The starting design is a 124-residue nanobody set against an endonuclease from an unclassified member of the Verrucomicrobiota, possibly just one domain of that protein. All structures and binding outcomes here are computer predictions, not measurements.

Target: MFHVYVLRSSKNGRRYIGSCQNIADRVRQHNNGVSKATRPGIPWSFIHTETFSTRAEAVRKEQYFKTGRGRDELNRLYW

Starting nanobody: QVQLVESGGGLVQPGGSLRLSCAASGFTDLIETYAWFRQAPGKEREGVSWLRTLVGSTTYVDSVKDRFTISRHNANNTVYLQMNMLKPEDTAIYYCAASRIWSARRPEEIFAYWGQGTQVTVSS

Backbone model:
């Protein structure tokens, strides 16, 4: 299974969008500083997740959330 | 694509316990969130507890905290609601629900799959 997730920073209010196969530890990994991209915004929390049976579906949804329309959708739901 | 069947409801005295089961079948690997809802006579259906399958976190409404426990047994795709210290106010039809997504803002509005419900009656 492949997962798309949206994080929100409690430090600066920014979002981060990612995908993975093992989501159980993903937010903890970000909060431990293992990823350069998310380090400035520690701490992070999940605000949205979706699960797909294929990598192609997950990549497509991750890319959608990074578009202007996807950003607008997330803003309406969470910001 | 996902079917949910609840069982374990019944009549119990105040202070008693019941364990509800929700047997999930079909494409259950897509499920990110399981939940229990309840609907008392004359009231709107309300969420009671949520379990996120891969993150593992659980959430409860305040009225059931420390009395109810949601859990999942992966080997048989069964979600449980252990209900302790039952009160007459807990009388309701209990529904199992499932979703491919989880959302922090509106956690009661994401569910696409529902069981038919099981009656719980708490009466002396």
């Amino acid at each position: 299974m492949f997962h798309v997730y949206v994080l929100r920073s409690s430090k600066n209010g920014r979002r981060y969008i990612g995908s993975c196969q093992n989501i159980a530890d993903r937010v903890r990994q970000h909060n431990n500083g293992v990823s350069k991209a998310t380090r400035p915004g520690i701490p992070w929390s999940f605000i949205h997740t979706e699960t797909f049976s294929t990598r192609a579906e997950a990549v497509r949804k991750e890319q959608y959330f990074k578009t202007g329309r996807g950003r607008d959708e997330l803003n309406r739901l969470y910001w | 694509q996902v079917q949910l069947v609840e069982s374990g409801g019944g009549l119990v005295q105040p202070g008693g316990s019941l364990r509800l089961s929700c047997a999930a079948s079909g494409f259950t690997d897509l499920i990110e969130t399981y939940a229990w809802f309840r609907q008392a006579p004359g009231k709107e259906r309300e969420g009671v507890s949520w379990l996120r399958t891969l993150v593992g976190s659980t959430t409860y409404v305040d009225s059931v905290k420390d009395r109810f426990t949601i859990s999942r047994h992966n080997a048989n795709n069964t979600v449980y609601l252990q209900m302790n210290m039952l009160k007459p106010e807990d009388t309701a039809i209990y529904y199992c629900a499932a979703s491919r997504i989880w959302s922090a803002r509106r956690p009661e509005e994401i569910f696409a799959y529902w069981g038919q419900g099981t009656q719980v009656t708490v009466s002396s």

Numbering runs sequentially along each chain, not by an antibody scheme. The nanobody's CDR3 lies along a target strand, with R100, W102 and A104 making backbone hydrogen bonds to the target's T51, T49 and I47. Nearby, its S103 and R105 reach the target helix carrying R76, L77 and Y78. CDR1 rests against the target's M1, T49 and T51 to S53, while CDR2 meets H3, I23 and F46.

## Round 1: position 100

We begin with R to N at position 100 of the nanobody, in CDR3. The arginine hydrogen-bonds to the backbone of the target's T51, partly through its own main chain.

Predicted binding is far weaker, and the variant has no reliable placement on the target. Asparagine can make the same main-chain bond, so the loss probably reflects arginine's reach or charge. The starting design stays.

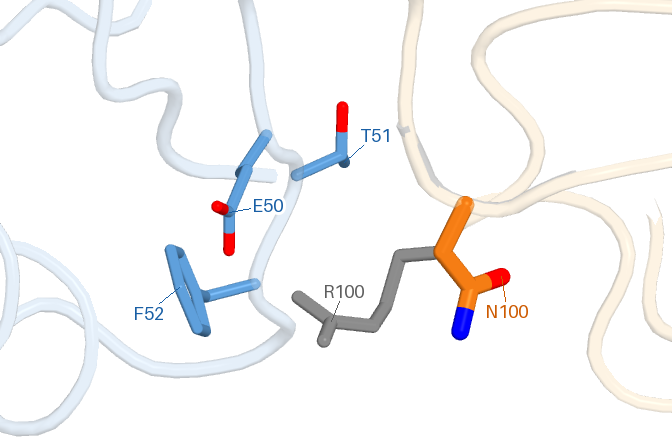
R to N at position 100, overlaid on the earlier pose near E50, T51 and F52, with the old side chain gray, the new one orange and target residues blue. The close-ups each come from a single predicted structure, whose polar contacts are dashed; the text goes by what most predictions agree on, which may be fewer bonds.

## Round 2: position 100

The same arginine, paired with the target's T51, now goes from R to P at position 100.

This variant is predicted to bind far worse, again without a dependable pose. Proline gives up the long, charged side chain, lacks a backbone NH and restricts the main chain, all plausible problems for strand pairing. We keep arginine.

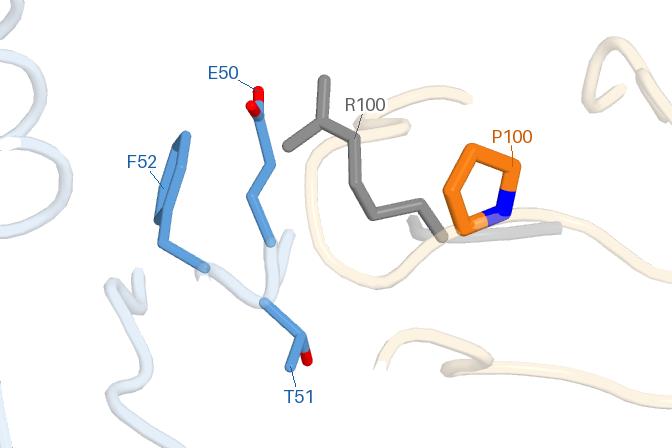
R to P at position 100, overlaid on the earlier pose beside the target's E50, T51 and F52.

## Round 3: position 32

In CDR1, the substitution is E to S at position 32. The glutamate lies against the target's T49.

Predicted binding is far stronger, making this the best design so far. S32 hydrogen-bonds to the target's T51. Elsewhere, the nanobody's W102 gains contact with H48, while its V55 leaves F46 and its R105 loses a bond to the R76 backbone. A small hydroxyl probably fits this threonine-lined surface better than a long carboxylate, which is costly to strip of water.

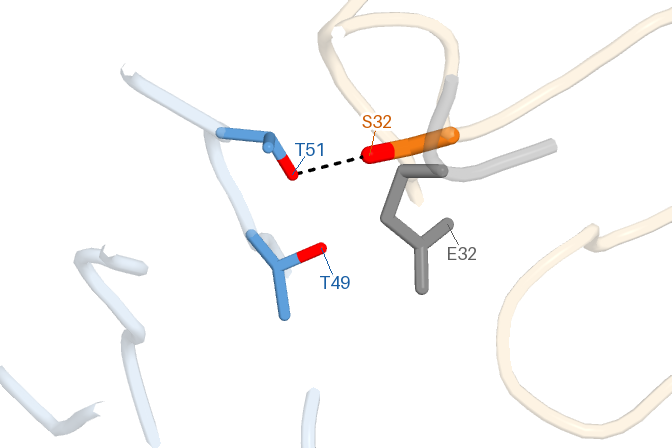
E to S at position 32, with the target's T49 and T51.

## Round 4: position 105

With S32 carried forward, we take R to E at position 105, where the CDR3 arginine leans on the target's Y78.

The variant is predicted to bind worse than the best design so far. Glutamate still touches Y78, so the contacts alone do not explain it. Reversing the charge may be unfavorable beside an aromatic ring and the end of a helix. Arginine remains.

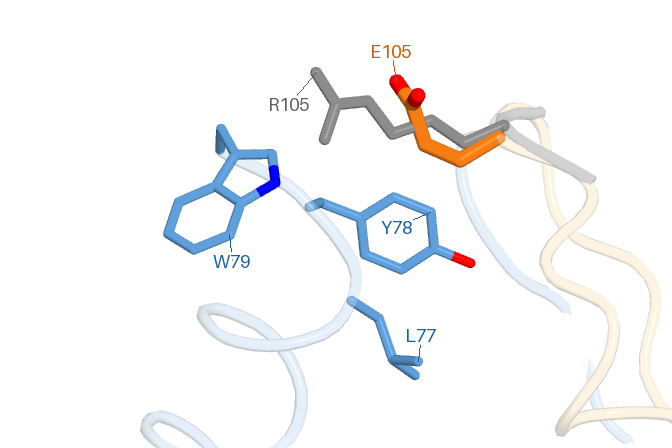
R to E at position 105, near the target's L77, Y78 and W79.

## Round 5: position 101

Next comes I to H at position 101. This CDR3 isoleucine sits against the target's E50.

Predicted binding drops sharply, and the substitution is set aside. Yet histidine keeps that contact, hydrogen-bonds to E50 and also reaches the target's H48. The added contacts do not account for the loss; perhaps isoleucine's β-branched shape matters more, since it favors an extended backbone.

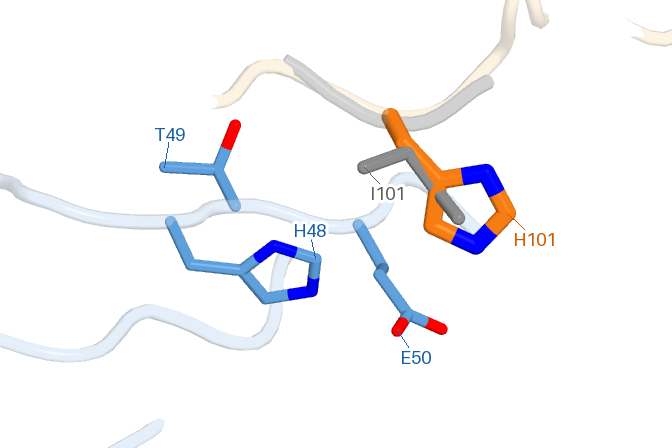
I to H at position 101, with the target's H48, T49 and E50.

## Round 6: position 30

Back in CDR1, L to F at position 30 replaces a leucine nestled against the target's T51, F52 and S53.

Predicted binding is essentially unchanged. Phenylalanine touches only T51, suggesting that this spot tolerates another hydrophobic shape without rewarding the extra bulk. Leucine is retained.

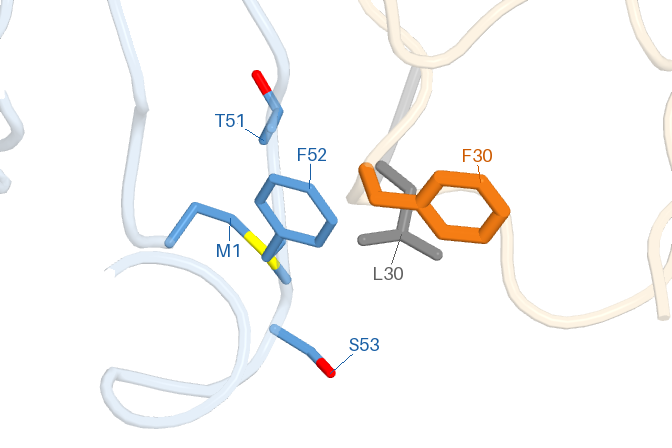
L to F at position 30, alongside the target's M1, T51, F52 and S53.

## Round 7: position 103

Here the substitution is S to T at position 103. The CDR3 serine rests against the target's Y78 and hydrogen-bonds to it.

The design is predicted to bind much worse, so serine stays. Threonine contacts the target's H48 and Y78, but the hydrogen bond is gone. Its extra methyl group probably prevents the hydroxyl from taking up the same position.

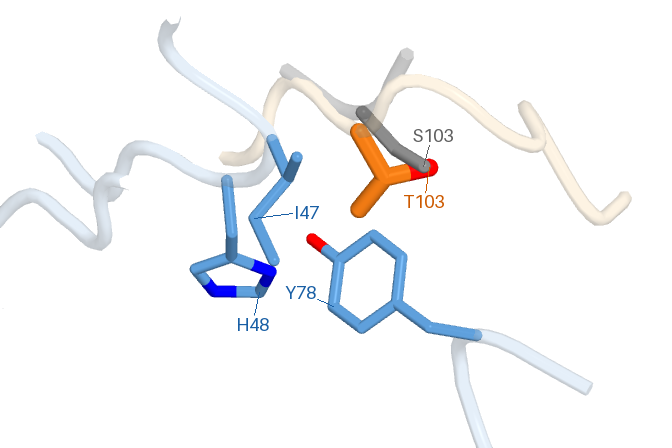
S to T at position 103, with the target's I47, H48 and Y78.

## Round 8: position 100

We return to the arginine with R to K at position 100. In the best design so far, it pairs with the backbone of the target's T51 and lies against F52.

Predicted binding is weaker, and arginine is kept. Lysine preserves the backbone bond and forms a salt bridge with the target's E50, but loses F52. Its milder penalty, compared with those of asparagine and proline in the starting design, suggests that length and positive charge help, while arginine's flat guanidinium may suit the aromatic neighbor best.

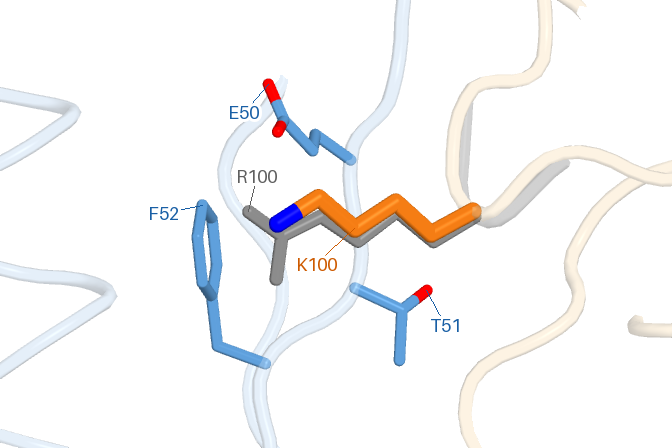
R to K at position 100, beside the target's E50, T51 and F52.

## Round 9: position 104

Further along CDR3 is A to I at position 104. Alanine touches the target's I47 and makes a backbone hydrogen bond with it.

This design is predicted to bind better and becomes the best design so far. Isoleucine keeps both interactions and extends to the target's Y78. It likely fills hydrophobic space between strand and helix that a methyl group cannot reach.

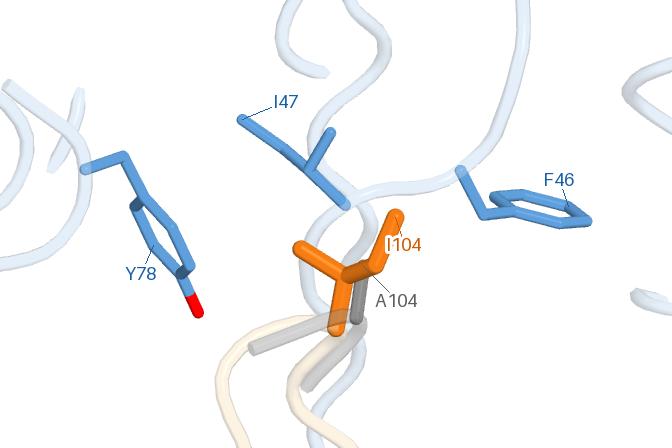
A to I at position 104, with the target's F46, I47 and Y78.

## Round 10: position 104

From the design carrying S32 and I104, we make I to G at position 104. The isoleucine pairs with the backbone of the target's I47 and contacts both I47 and Y78.

Predicted binding becomes far weaker. The backbone bond survives, but the side-chain packing disappears, and glycine may also loosen the loop. Pairing alone seems insufficient here, and isoleucine stays.

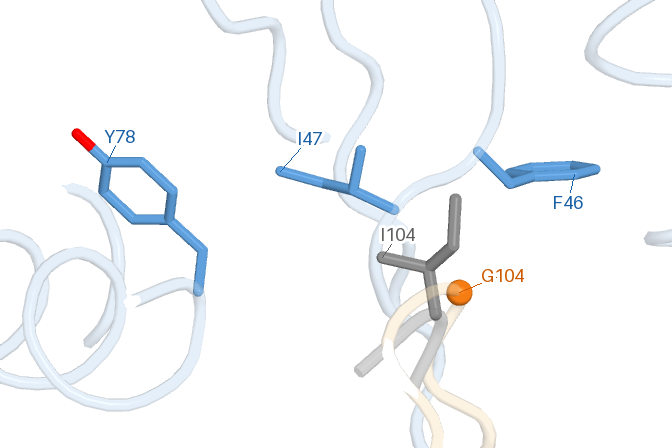
I to G at position 104, near the target's F46, I47 and Y78.

## Round 11: position 52

In CDR2, R to W at position 52 replaces an arginine that only grazes the target's F46 and T49.

The variant is predicted to bind far worse and is dropped. Tryptophan does settle against the target's I23 and F46, so the contacts offer no clear explanation. The bulky ring may disturb neighboring nanobody residues that already use this patch.

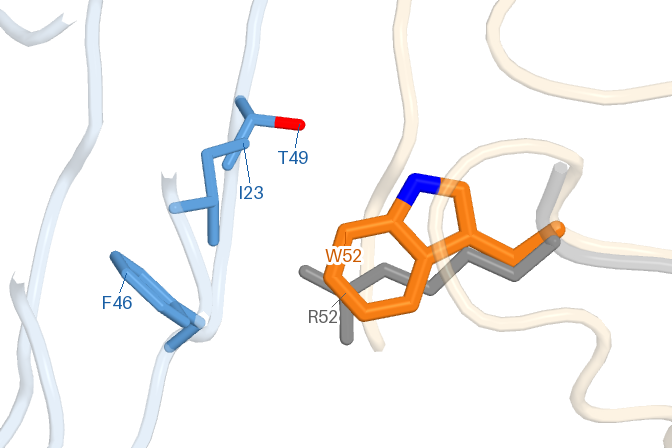
R to W at position 52, with the target's I23, F46 and T49.

## Round 12: position 103

Now we try S to A at position 103, whose serine hydrogen-bonds to the target's Y78.

Predicted binding is much weaker, with no trustworthy pose, and serine is retained. Alanine removes just the hydroxyl. Together with threonine, this suggests that the site needs a hydroxyl that is both present and precisely placed.

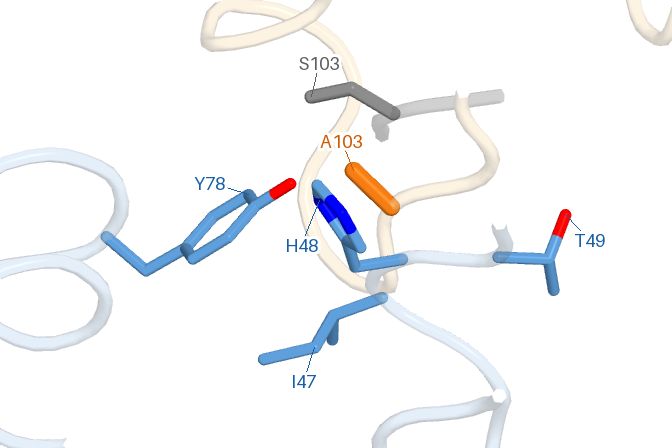
S to A at position 103, overlaid on the earlier pose near the target's I47, H48, T49 and Y78.

## Round 13: position 102

In the middle of the paired CDR3 segment comes W to D at position 102. Tryptophan covers the target's F46, I47 and H48, while its backbone bonds to T49.

This variant is predicted to bind far worse, and its position on the target is uncertain. A short, charged side chain presumably cannot replace the broad ring over a largely nonpolar patch. Tryptophan stays.

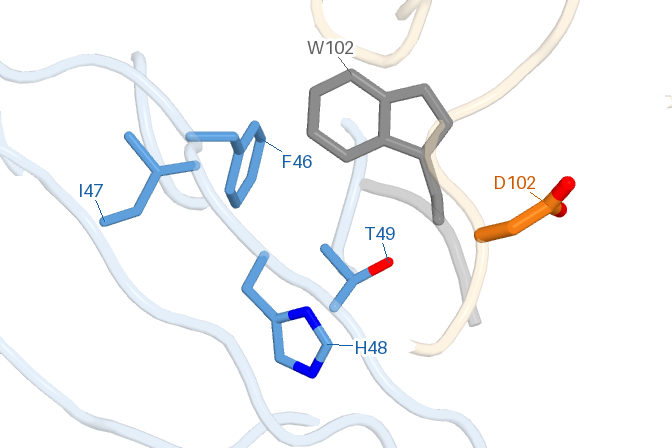
W to D at position 102, with the target's F46, I47, H48 and T49.

## Round 14: position 27

In CDR1, F to I at position 27 alters a residue resting on the target's S53.

The design is predicted to bind about as well as before. Isoleucine leaves S53 and merely brushes the target's M1, so this peripheral contact probably contributes little. Phenylalanine is kept.

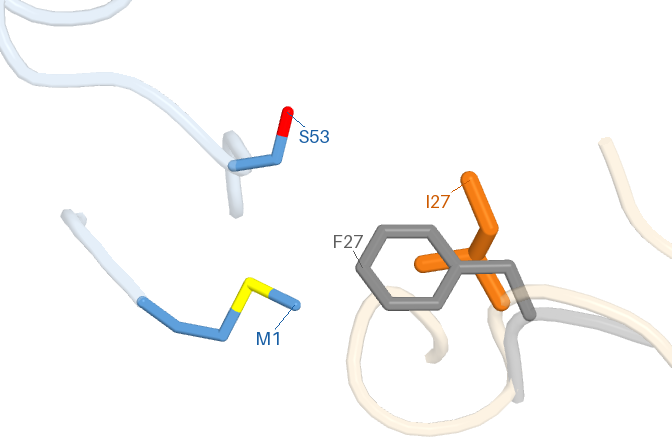
F to I at position 27, near the target's M1 and S53.

## Round 15: position 54

The substitution here is L to R at position 54. This CDR2 leucine fits against the target's H3 and I23.

Predicted binding falls steeply, and no convincing pose emerges. A long, charged side chain is likely a poor match for a spot that holds a compact hydrophobic one, so leucine remains.

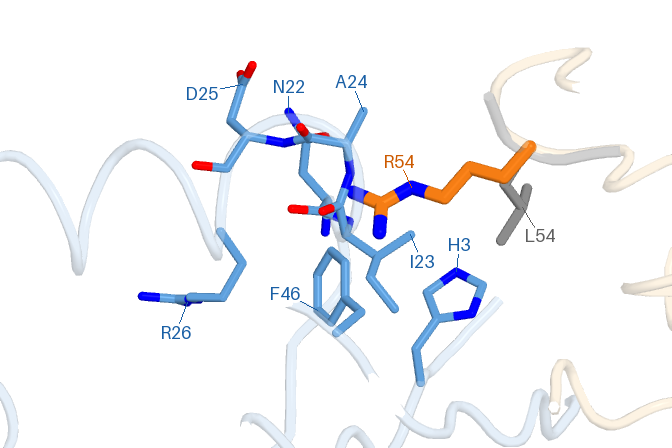
L to R at position 54, overlaid on the earlier pose among the target's H3, N22 to R26 and F46.

## Round 16: position 104

With I to W at position 104, we again replace the isoleucine that pairs with the target's I47 and touches I47 and Y78.

Tryptophan is predicted to bind worse, and isoleucine stays. The backbone bond and packing on I47 persist, but the Y78 contact is lost. Glycine and alanine appear too small to bridge these residues, and tryptophan too large or wrongly shaped.

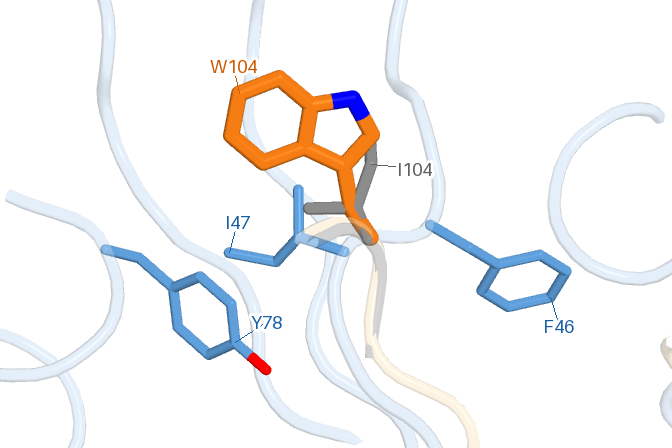
I to W at position 104, with the target's F46, I47 and Y78.

## Round 17: position 101

Here I to L at position 101 swaps the isoleucine lying against the target's E50 for its isomer.

Predicted binding is far weaker, with no reliable pose, so the substitution is not kept. Hydrophobicity alone seems insufficient. Neither leucine nor histidine is β-branched, which fits a role for isoleucine in shaping this stretch of CDR3, though it does not prove one.

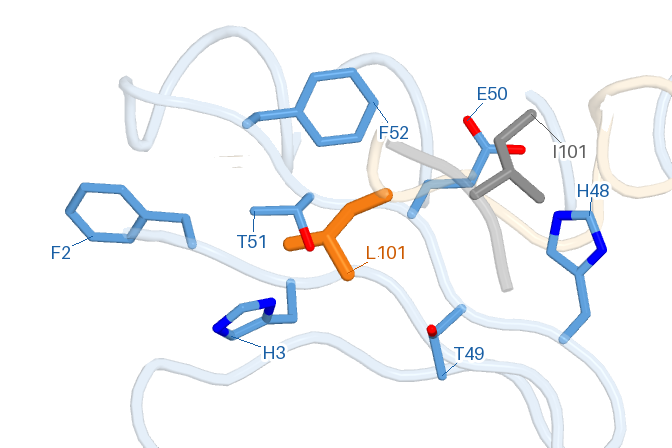
I to L at position 101, overlaid on the earlier pose near the target's F2, H3 and H48 to F52.

## What the target wants

The best design overall carries E to S at position 32 and A to I at position 104. It is predicted to bind far better than the start, with a confidently modelled interface.

Final nanobody: QVQLVESGGGLVQPGGSLRLSCAASGFTDLISTYAWFRQAPGKEREGVSWLRTLVGSTTYVDSVKDRFTISRHNANNTVYLQMNMLKPEDTAIYYCAASRIWSIRRPEEIFAYWGQGTQVTVSS

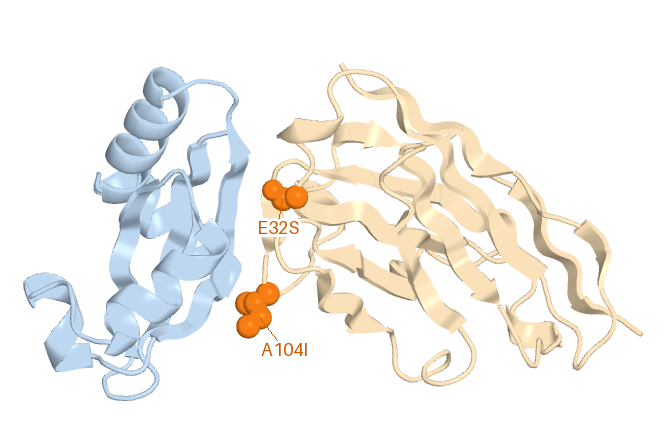
The final complex, with the target pale blue, the nanobody pale orange and the substituted side chains S32 and I104 as orange spheres.

The predictions favor an extended CDR3 paired with the target's strand at I47, T49 and T51, with closely specified side chains. On the nanobody, that means arginine at 100, β-branched isoleucine at 101, a broad aromatic at 102 over the target's F46 to H48, and an unhindered serine hydroxyl at 103 for Y78. Position 104 favors a medium-sized hydrophobic residue bridging the target's I47 and Y78, and position 105 prefers arginine to an acid.

Outside CDR3, the predictions favor a small hydroxyl at 32 facing the target's T51, and leucine at 54 against its H3 and I23. Nanobody positions 27 and 30 tolerate the hydrophobic swaps tried. The changes to avoid are proline or glycine in the paired segment, charge at 54 or 102, and tryptophan at 52 or 104. A new hydrogen bond or salt bridge is no guarantee of stronger predicted binding when it displaces a side chain that already fits.